# Side-chain substitutions in a minibinder against a Bradyrhizobium DUF6950 protein

The site on this DUF6950 domain-containing protein from Bradyrhizobium posed a mixed chemical problem. Nonpolar side chains and exposed strand edges lay close to arginines and a lysine, so a binder had to cover greasy surface while satisfying backbone hydrogen bonds and accommodating charge. All structures and effects described here were computed, with a predicted interface score rather than an experiment deciding each outcome.

Target sequence: MAGAGVSLADYLDRAAAGRFRYGVLDCCTLMADWLCAQGLCDVMADRRGTYATMAAYKTAIRSEGGMLASCRARFAAAGLVETCDPQPGDVALVLAPIGRRRDGRLVSAPTGAICLAGGLRAIVTSDQGVMAFALPVVAAWSLPHG

Starting 78-residue minibinder: MSEEEKEKRKILEEALKKIVRLFRYLYNDDDEDDYEGPYVIDEEEVEYSVEKIMRGGKEVYEIILKDGDKTWIFFLPV

Co-folded model of the target and the binder:
Amino acid sequence: MAGAGVSLADYLDRAAAGRFRYGVLDCCTLMADWLCAQGLCDVMADRRGTYATMAAYKTAIRSEGGMLASCRARFAAAGLVETCDPQPGDVALVLAPIGRRRDGRLVSAPTGAICLAGGLRAIVTSDQGVMAFALPVVAAWSLPHG
Amino acid sequence: MSEEEKEKRKILEEALKKIVRLFRYLYNDDDEDDYEGPYVIDEEEVEYSVEKIMRGGKEVYEIILKDGDKTWIFFLPV
Repeated sequence: MAGAGVSLADYLDRAAAGRFRYGVLDCCTLMADWLCAQGLCDVMADRRGTYATMAAYKTAIRSEGGMLASCRARFAAAGLVETCDPQPGDVALVLAPIGRRRDGRLVSAPTGAICLAGGLRAIVTSDQGVMAFALPVVAAWSLPHG
Repeated sequence: MSEEEKEKRKILEEALKKIVRLFRYLYNDDDEDDYEGPYVIDEEEVEYSVEKIMRGGKEVYEIILKDGDKTWIFFLPV
């Protein structure tokens, strides 16, 4: 074990004290930093700090075939296993209502999150730090230890 | 529509504005016609509930949206 690990609660408290910034604290780095704190490789070693705008962020994701494809490849390479029954501490992609079309319809897209107890998912927000909601799960991955 | 239902709809509309704002870093309103999310929800037809509850010693709005087999639950400060 990589020493006395950071608990999920302590990690999320630290993340909640930070502010949103692309490539530093966003839905992707929230997951990657947590996995690092659990002793796993940095799944974002090649991307961390390389994007600072929404356009650059979206370009990076599109170049990897979208958020789901990107996460599947990177998490598998780090030894995570996809699960249909995520547990607290697992990482996930959830459907967050990210925008509104001109006709008023809500648009939801896969967004990185950390699973909590009670079906809640911790997620980075634009200006309210880290919040927890119950959001539909697109995919989730178990950490390698039991 | 009853007065109670009109009030709940008004609270829902205000809540949805706040919810979308929380994830604004993922979506640019200036490009809204070009964006194709993986899931579109018709808010005029979505099943919903709105309730003020106590959570962690604070009053919050609990907003539940249901569309097909999918459920969203948000907790927003009053």

Each design was made from, and compared with, the best design up to that point, called the baseline. Residues belong to the binder unless assigned to the target.

## Design 1: tyrosine 27 to alanine and valine 40 to glutamate

Predicted affinity increased with these two substitutions, and the design became the baseline. In the first strand, Val40 had rested against target Arg105, whereas Glu40 formed salt bridges with target Arg101 and Arg105. Loop residue Ala27 largely gave up the tyrosine's packing on target Ile98 and Gly99. Charge pairing was the likelier source of the gain, although neither substitution was tried alone.

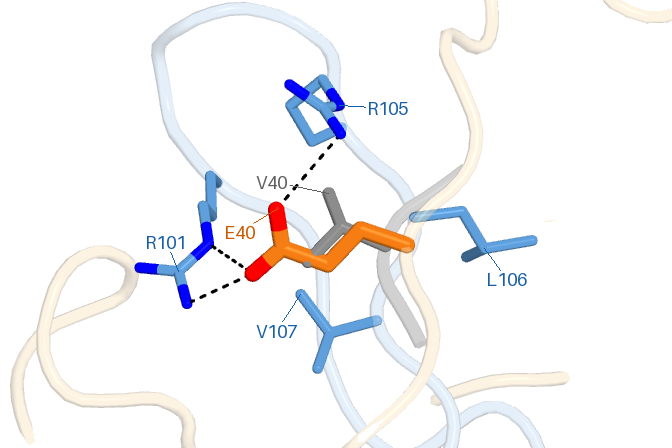
Valine 40 to glutamate near target Arg101 and Arg105, with the old side chain gray, the new one orange and target residues blue. Only one of the repeated predictions is pictured each time, with dashes for its possible hydrogen bonds; a bond that most other predictions lack is treated as absent in the text.

## Design 2: proline 38 to isoleucine and glutamate 43 to isoleucine

This pair of loop substitutions was superior by the score and was carried forward. Pro38 had only grazed target Ser108, while Ile38 packed against target Val107 and Ala109. Ile43 stayed on target Leu106 but lost the glutamate's salt bridge to target Arg100 and backbone hydrogen bond to target Gly104. Better nonpolar coverage may have outweighed these losses, but the two contributions could not be separated.

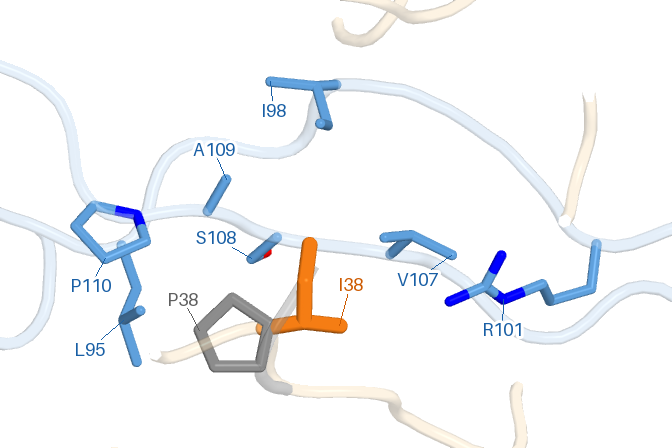
Proline 38 to isoleucine beside target Val107, Ser108 and Ala109.

## Design 3: glutamate 36 to aspartate

Computed binding held level when this loop side chain was shortened, and the baseline stood. Both acids merely brushed the target around Gly65 and Pro110, so there was little interaction to lose.

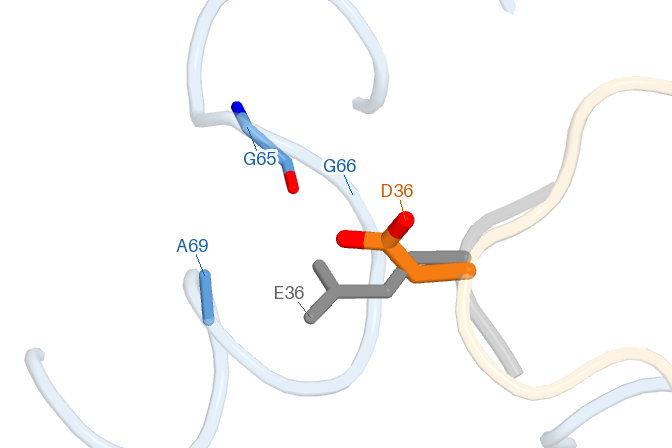
Glutamate 36 to aspartate near target Gly65 and Gly66.

## Design 4: isoleucine 73 to valine and phenylalanine 74 to proline

The two substitutions in the fourth strand gave a poorer predicted binder and were dropped. Val73 preserved the packing and backbone hydrogen bond with target Ala134. Phe74, however, had covered target Pro97, Phe133 and Leu135, and proline made only glancing contact with Phe133. The missing aromatic ring probably mattered most, and proline, which lacks an amide hydrogen, may also have disturbed the strand.

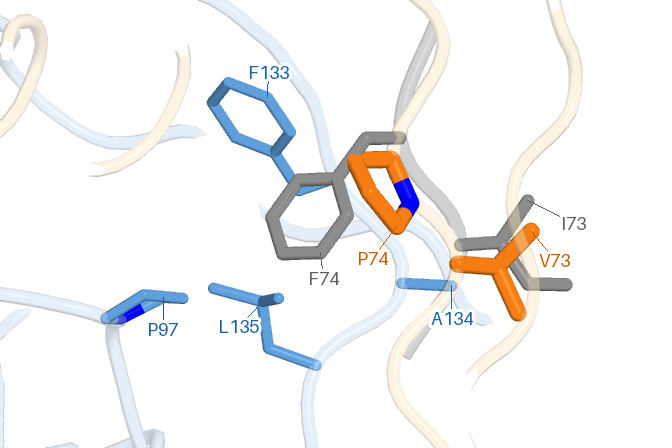
Isoleucine 73 to valine and phenylalanine 74 to proline against target Pro97, Phe133, Ala134 and Leu135.

## Design 5: tyrosine 25 to histidine

Histidine at this position in the first helix was predicted to be harmless, but did not displace the baseline. Like tyrosine, it packed on target Phe20, Tyr22 and Thr125. Hydrogen bonds to the backbone of target Cys27 and Val124 disappeared, and a side-chain bond to target Ser126 appeared. A smaller ring apparently sufficed.

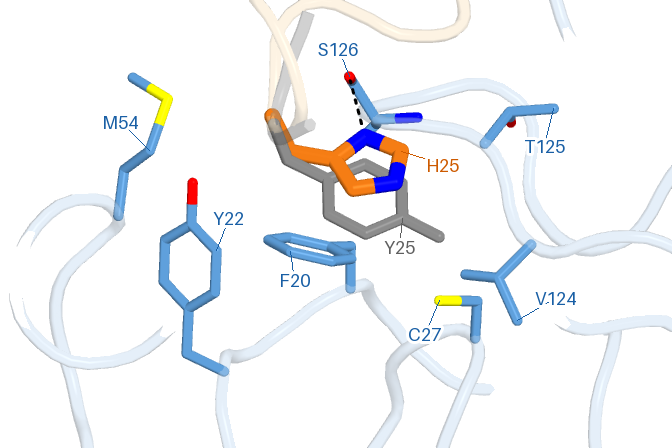
Tyrosine 25 to histidine among target Phe20, Tyr22, Thr125 and Ser126.

## Design 6: asparagine 28 to tyrosine and isoleucine 73 to valine

Together these left predicted affinity about the same, and neither was kept. In the loop, Tyr28 traded the asparagine's hydrogen bond to target Lys58 for packing and hydrogen bonds with target Ile98 and Arg101. Val73 again held its contacts with target Ala134, which supported the inference that proline had caused the loss in design 4.

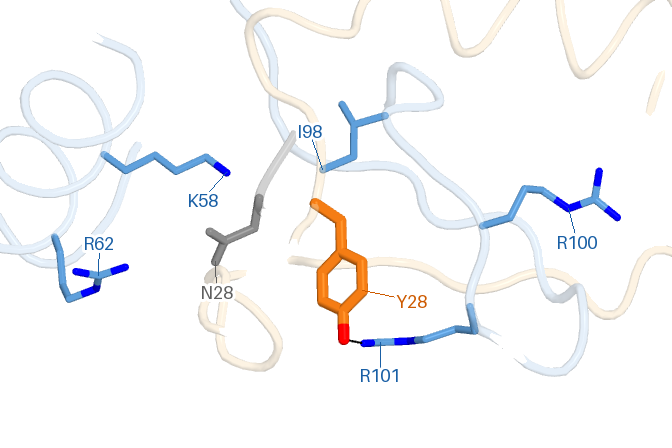
Asparagine 28 to tyrosine near target Lys58, Ile98 and Arg101.

## Design 7: leucine 26 to glutamine and isoleucine 38 to leucine

The design tied with the baseline by the score and was set aside. Helix residue Leu26 had packed on target Tyr57, Ile98 and Thr111. Glutamine retained Ile98 and hydrogen-bonded to target Thr111 and Lys58, perhaps compensating for the reduced packing. Leu38 covered target Val107 and Ala109, as its isomer had.

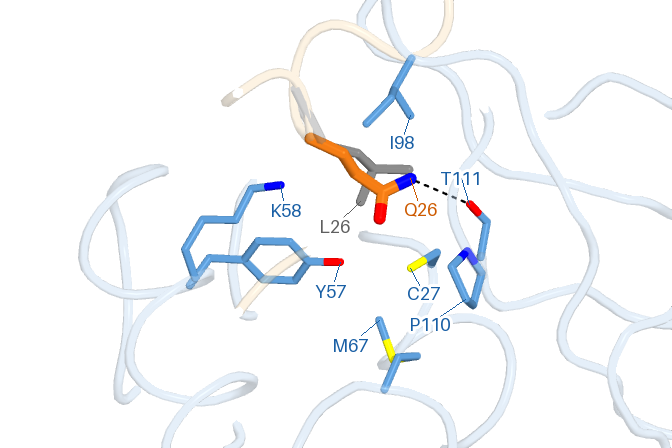
Leucine 26 to glutamine among target Tyr57, Lys58, Ile98 and Thr111.

## Design 8: leucine 22 to proline and alanine 27 to arginine

Computed binding went down with this pair, which was discarded. Leu22 had packed on target Thr125, Gln128, Met131 and Phe133 while its backbone hydrogen-bonded to target Ser126. Proline kept only a faint contact with Ser126, and neighboring Arg24 and Tyr25 lost their backbone bonds to that serine too, suggesting a distorted helix. Arg27 lost the alanine's backbone bond to target Lys58 and placed a positive charge near target Arg101, so it may have shared responsibility.

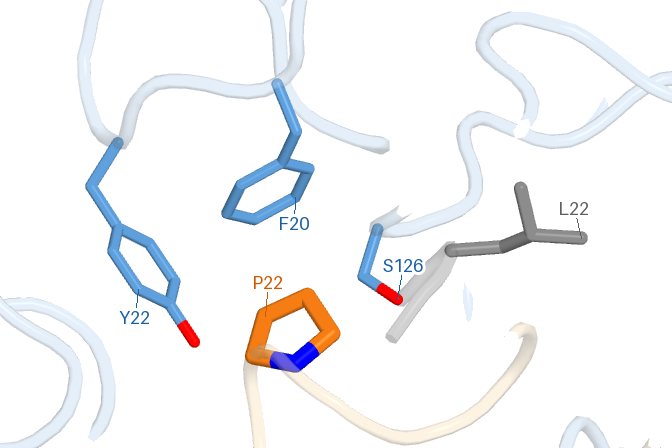
Leucine 22 to proline near target Phe20, Tyr22 and Ser126, with the old binder laid onto the new pose.

## Design 9: asparagine 28 to glycine

Removing this side chain had no clear effect on predicted affinity, and the baseline was retained. Glycine lost the hydrogen bond to target Lys58 and scarcely reached that residue. The bond seemed dispensable, as is common where water competes for polar groups.

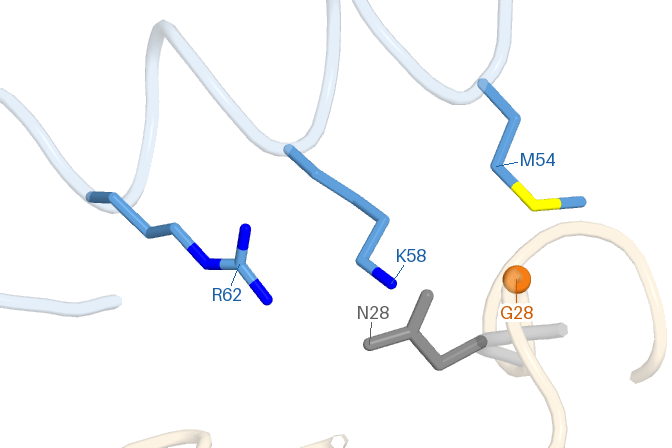
Asparagine 28 to glycine near target Met54, Lys58 and Arg62.

## Design 10: tyrosine 39 to phenylalanine and leucine 65 to asparagine

These strand substitutions were predicted to be severely harmful and were rejected. Their direct contacts did not explain the size of the loss. Phe39 kept the packing on target Leu95 and the backbone bond to target Ser108, and Leu65 had hardly reached target Leu106. A polar asparagine in the third strand may have unsettled the binder's own core, consistent with Phe23 losing contact with target Ile98, but a role for the missing tyrosine hydroxyl could not be excluded.

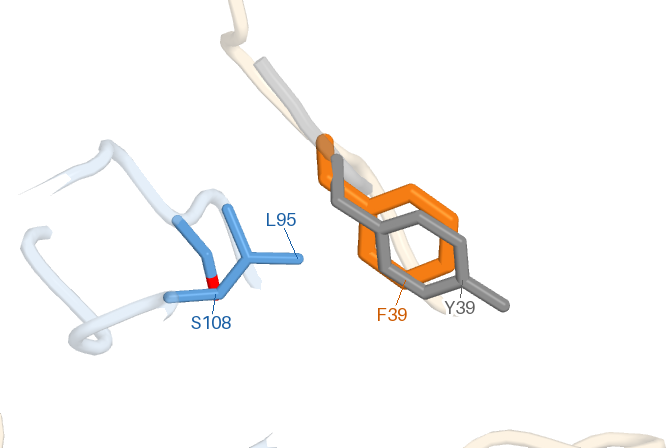
Tyrosine 39 to phenylalanine beside target Leu95 and Ser108.

## Design 11: glutamate 32 to tryptophan

Tryptophan in this loop was neither superior nor inferior by the score, and was not adopted. Glu32 had no stable target contact in the baseline, whereas the indole lay across target Ile98, Gly99, Arg100, Arg101 and Val107. Asp31 also gained a salt bridge to target Lys58, while Glu40 lost its packing on target Arg101. The broader contact brought no net benefit.

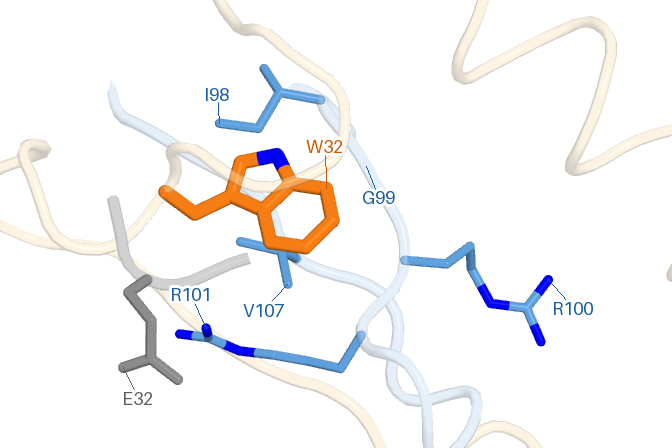
Glutamate 32 to tryptophan at target Ile98 through Arg101 and Val107, with the old binder laid onto the new pose.

## Design 12: lysine 70 to proline

This substitution in the fourth strand was predicted to be harmless, and the baseline continued unchanged. Lysine had packed on target Leu95 and Pro136, and proline kept only the latter. Unlike the prolines at 22 and 74, it replaced no large hydrophobic side chain, which may explain the tolerance.

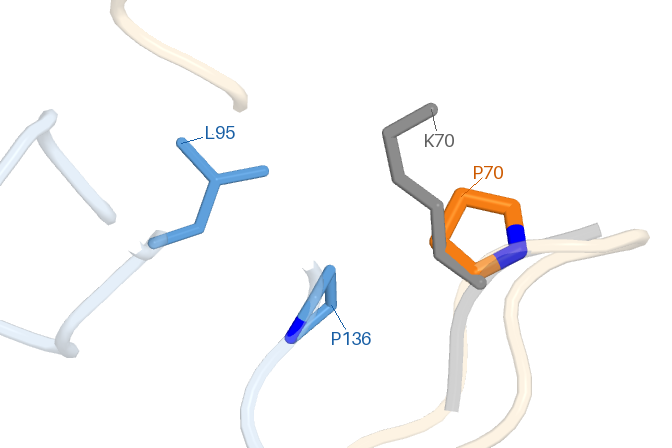
Lysine 70 to proline beside target Leu95 and Pro136.

## Design 13: tryptophan 72 to phenylalanine

The smaller ring gave an equivalent predicted binder and was not carried forward. Phe72 still covered target Leu95 and Pro136, but lost contact with target Pro97 and the indole's hydrogen bond to the backbone of target Leu95. The remaining aromatic packing appeared to be enough in this strand.

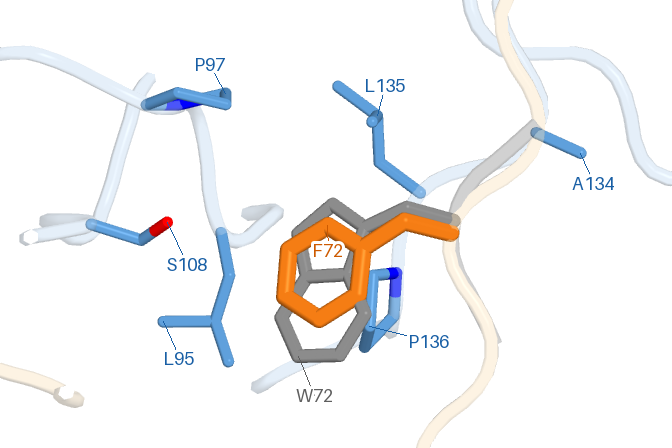
Tryptophan 72 to phenylalanine near target Leu95, Pro97 and Pro136.

## Design 14: alanine 27 to tyrosine and asparagine 28 to aspartate

Computed binding stayed about level with this pair, so the baseline remained. The restored Tyr27 packed on target Ile98 and Gly99 and hydrogen-bonded to the backbone of target Arg100. Asp28 turned the hydrogen bond with target Lys58 into a salt bridge. That tyrosine could return without evident cost pointed, indirectly, to Glu40 as the useful substitution in design 1.

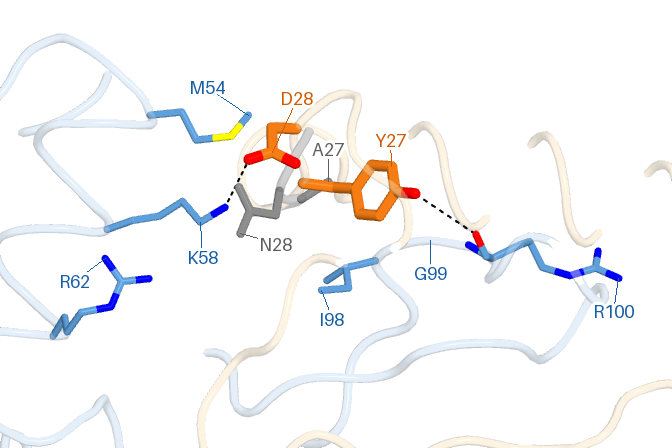
Alanine 27 to tyrosine and asparagine 28 to aspartate near target Lys58, Ile98, Gly99 and Arg100.

## Design 15: glutamate 13 to alanine and tyrosine 25 to phenylalanine

Predicted affinity was essentially unchanged by these helix substitutions, and neither was retained. Ala13 lost a salt bridge to target Arg100. Phe25 kept its packing on target Phe20 and Tyr22 and its backbone hydrogen bonds, but had no hydroxyl to offer the backbone of target Cys27 and Val124. As with histidine, the ring seemed more important than those two bonds.

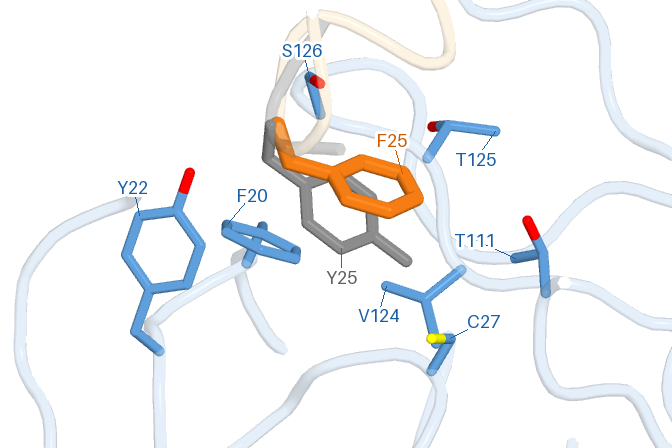
Tyrosine 25 to phenylalanine among target Phe20, Tyr22, Cys27 and Val124.

## Design 16: glutamate 32 to leucine

Leucine at this loop position gave a better predicted binder, which became the baseline. Where glutamate had made no lasting contact, leucine packed on target Ile98, Gly99, Arg100, Arg101 and Val107, and Asp31 gained a backbone hydrogen bond to target Lys58. Tryptophan had reached the same target residues without benefit, so the contacts alone did not explain the gain. The smaller aliphatic side chain may have fitted with less strain.

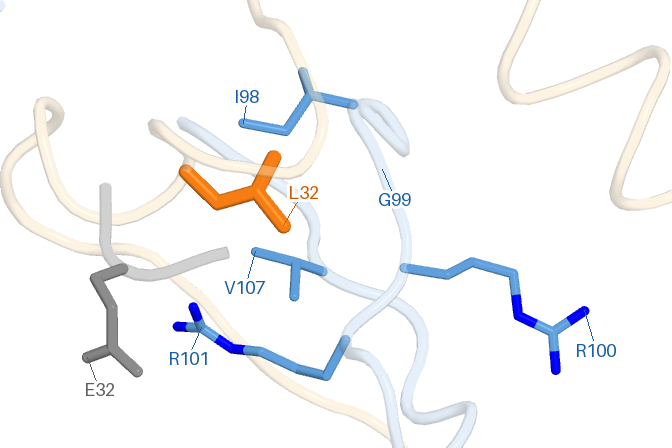
Glutamate 32 to leucine at target Ile98 through Arg101 and Val107, with the old binder laid onto the new pose.

## The resulting complex

Design 16 was the best overall. It was far superior to the start by the score, and its interface was predicted with confidence. It carried five substitutions, which introduced Ala27, Leu32, Ile38, Glu40 and Ile43.

Final sequence: MSEEEKEKRKILEEALKKIVRLFRYLANDDDLDDYEGIYEIDIEEVEYSVEKIMRGGKEVYEIILKDGDKTWIFFLPV

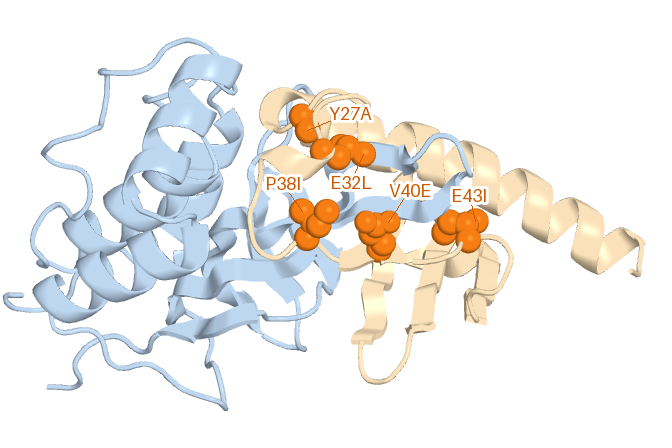
The final complex, with the target pale blue, the binder pale orange and side chains that differ from the start as orange spheres.

## What the predictions favored for this target

The modelled interface rested on hydrophobic side chains backed by main-chain hydrogen bonds. Leu22, Phe23 and Phe74 surrounded target Phe133, the helix backbone engaged target Ser126, and Tyr39, Ile41 and Ile73 paired with the target's strands at Ser108, Leu106 and Ala134. Positions 25 and 72 accepted each aromatic ring tried, while 28 and 36 appeared permissive.

Around the target's arginine-bearing strands, the predictions favored leucine over glutamate or tryptophan at 32. With less certainty, because they arrived in pairs, they also favored an acid at 40 facing target Arg101 and Arg105, and aliphatic side chains at 38 and 43. The substitutions to avoid, each inferred from a paired design, were proline at 22 or 74 and a polar residue at 65, with arginine at 27 and phenylalanine at 39 not cleared. Extra contacts did not by themselves raise predicted affinity.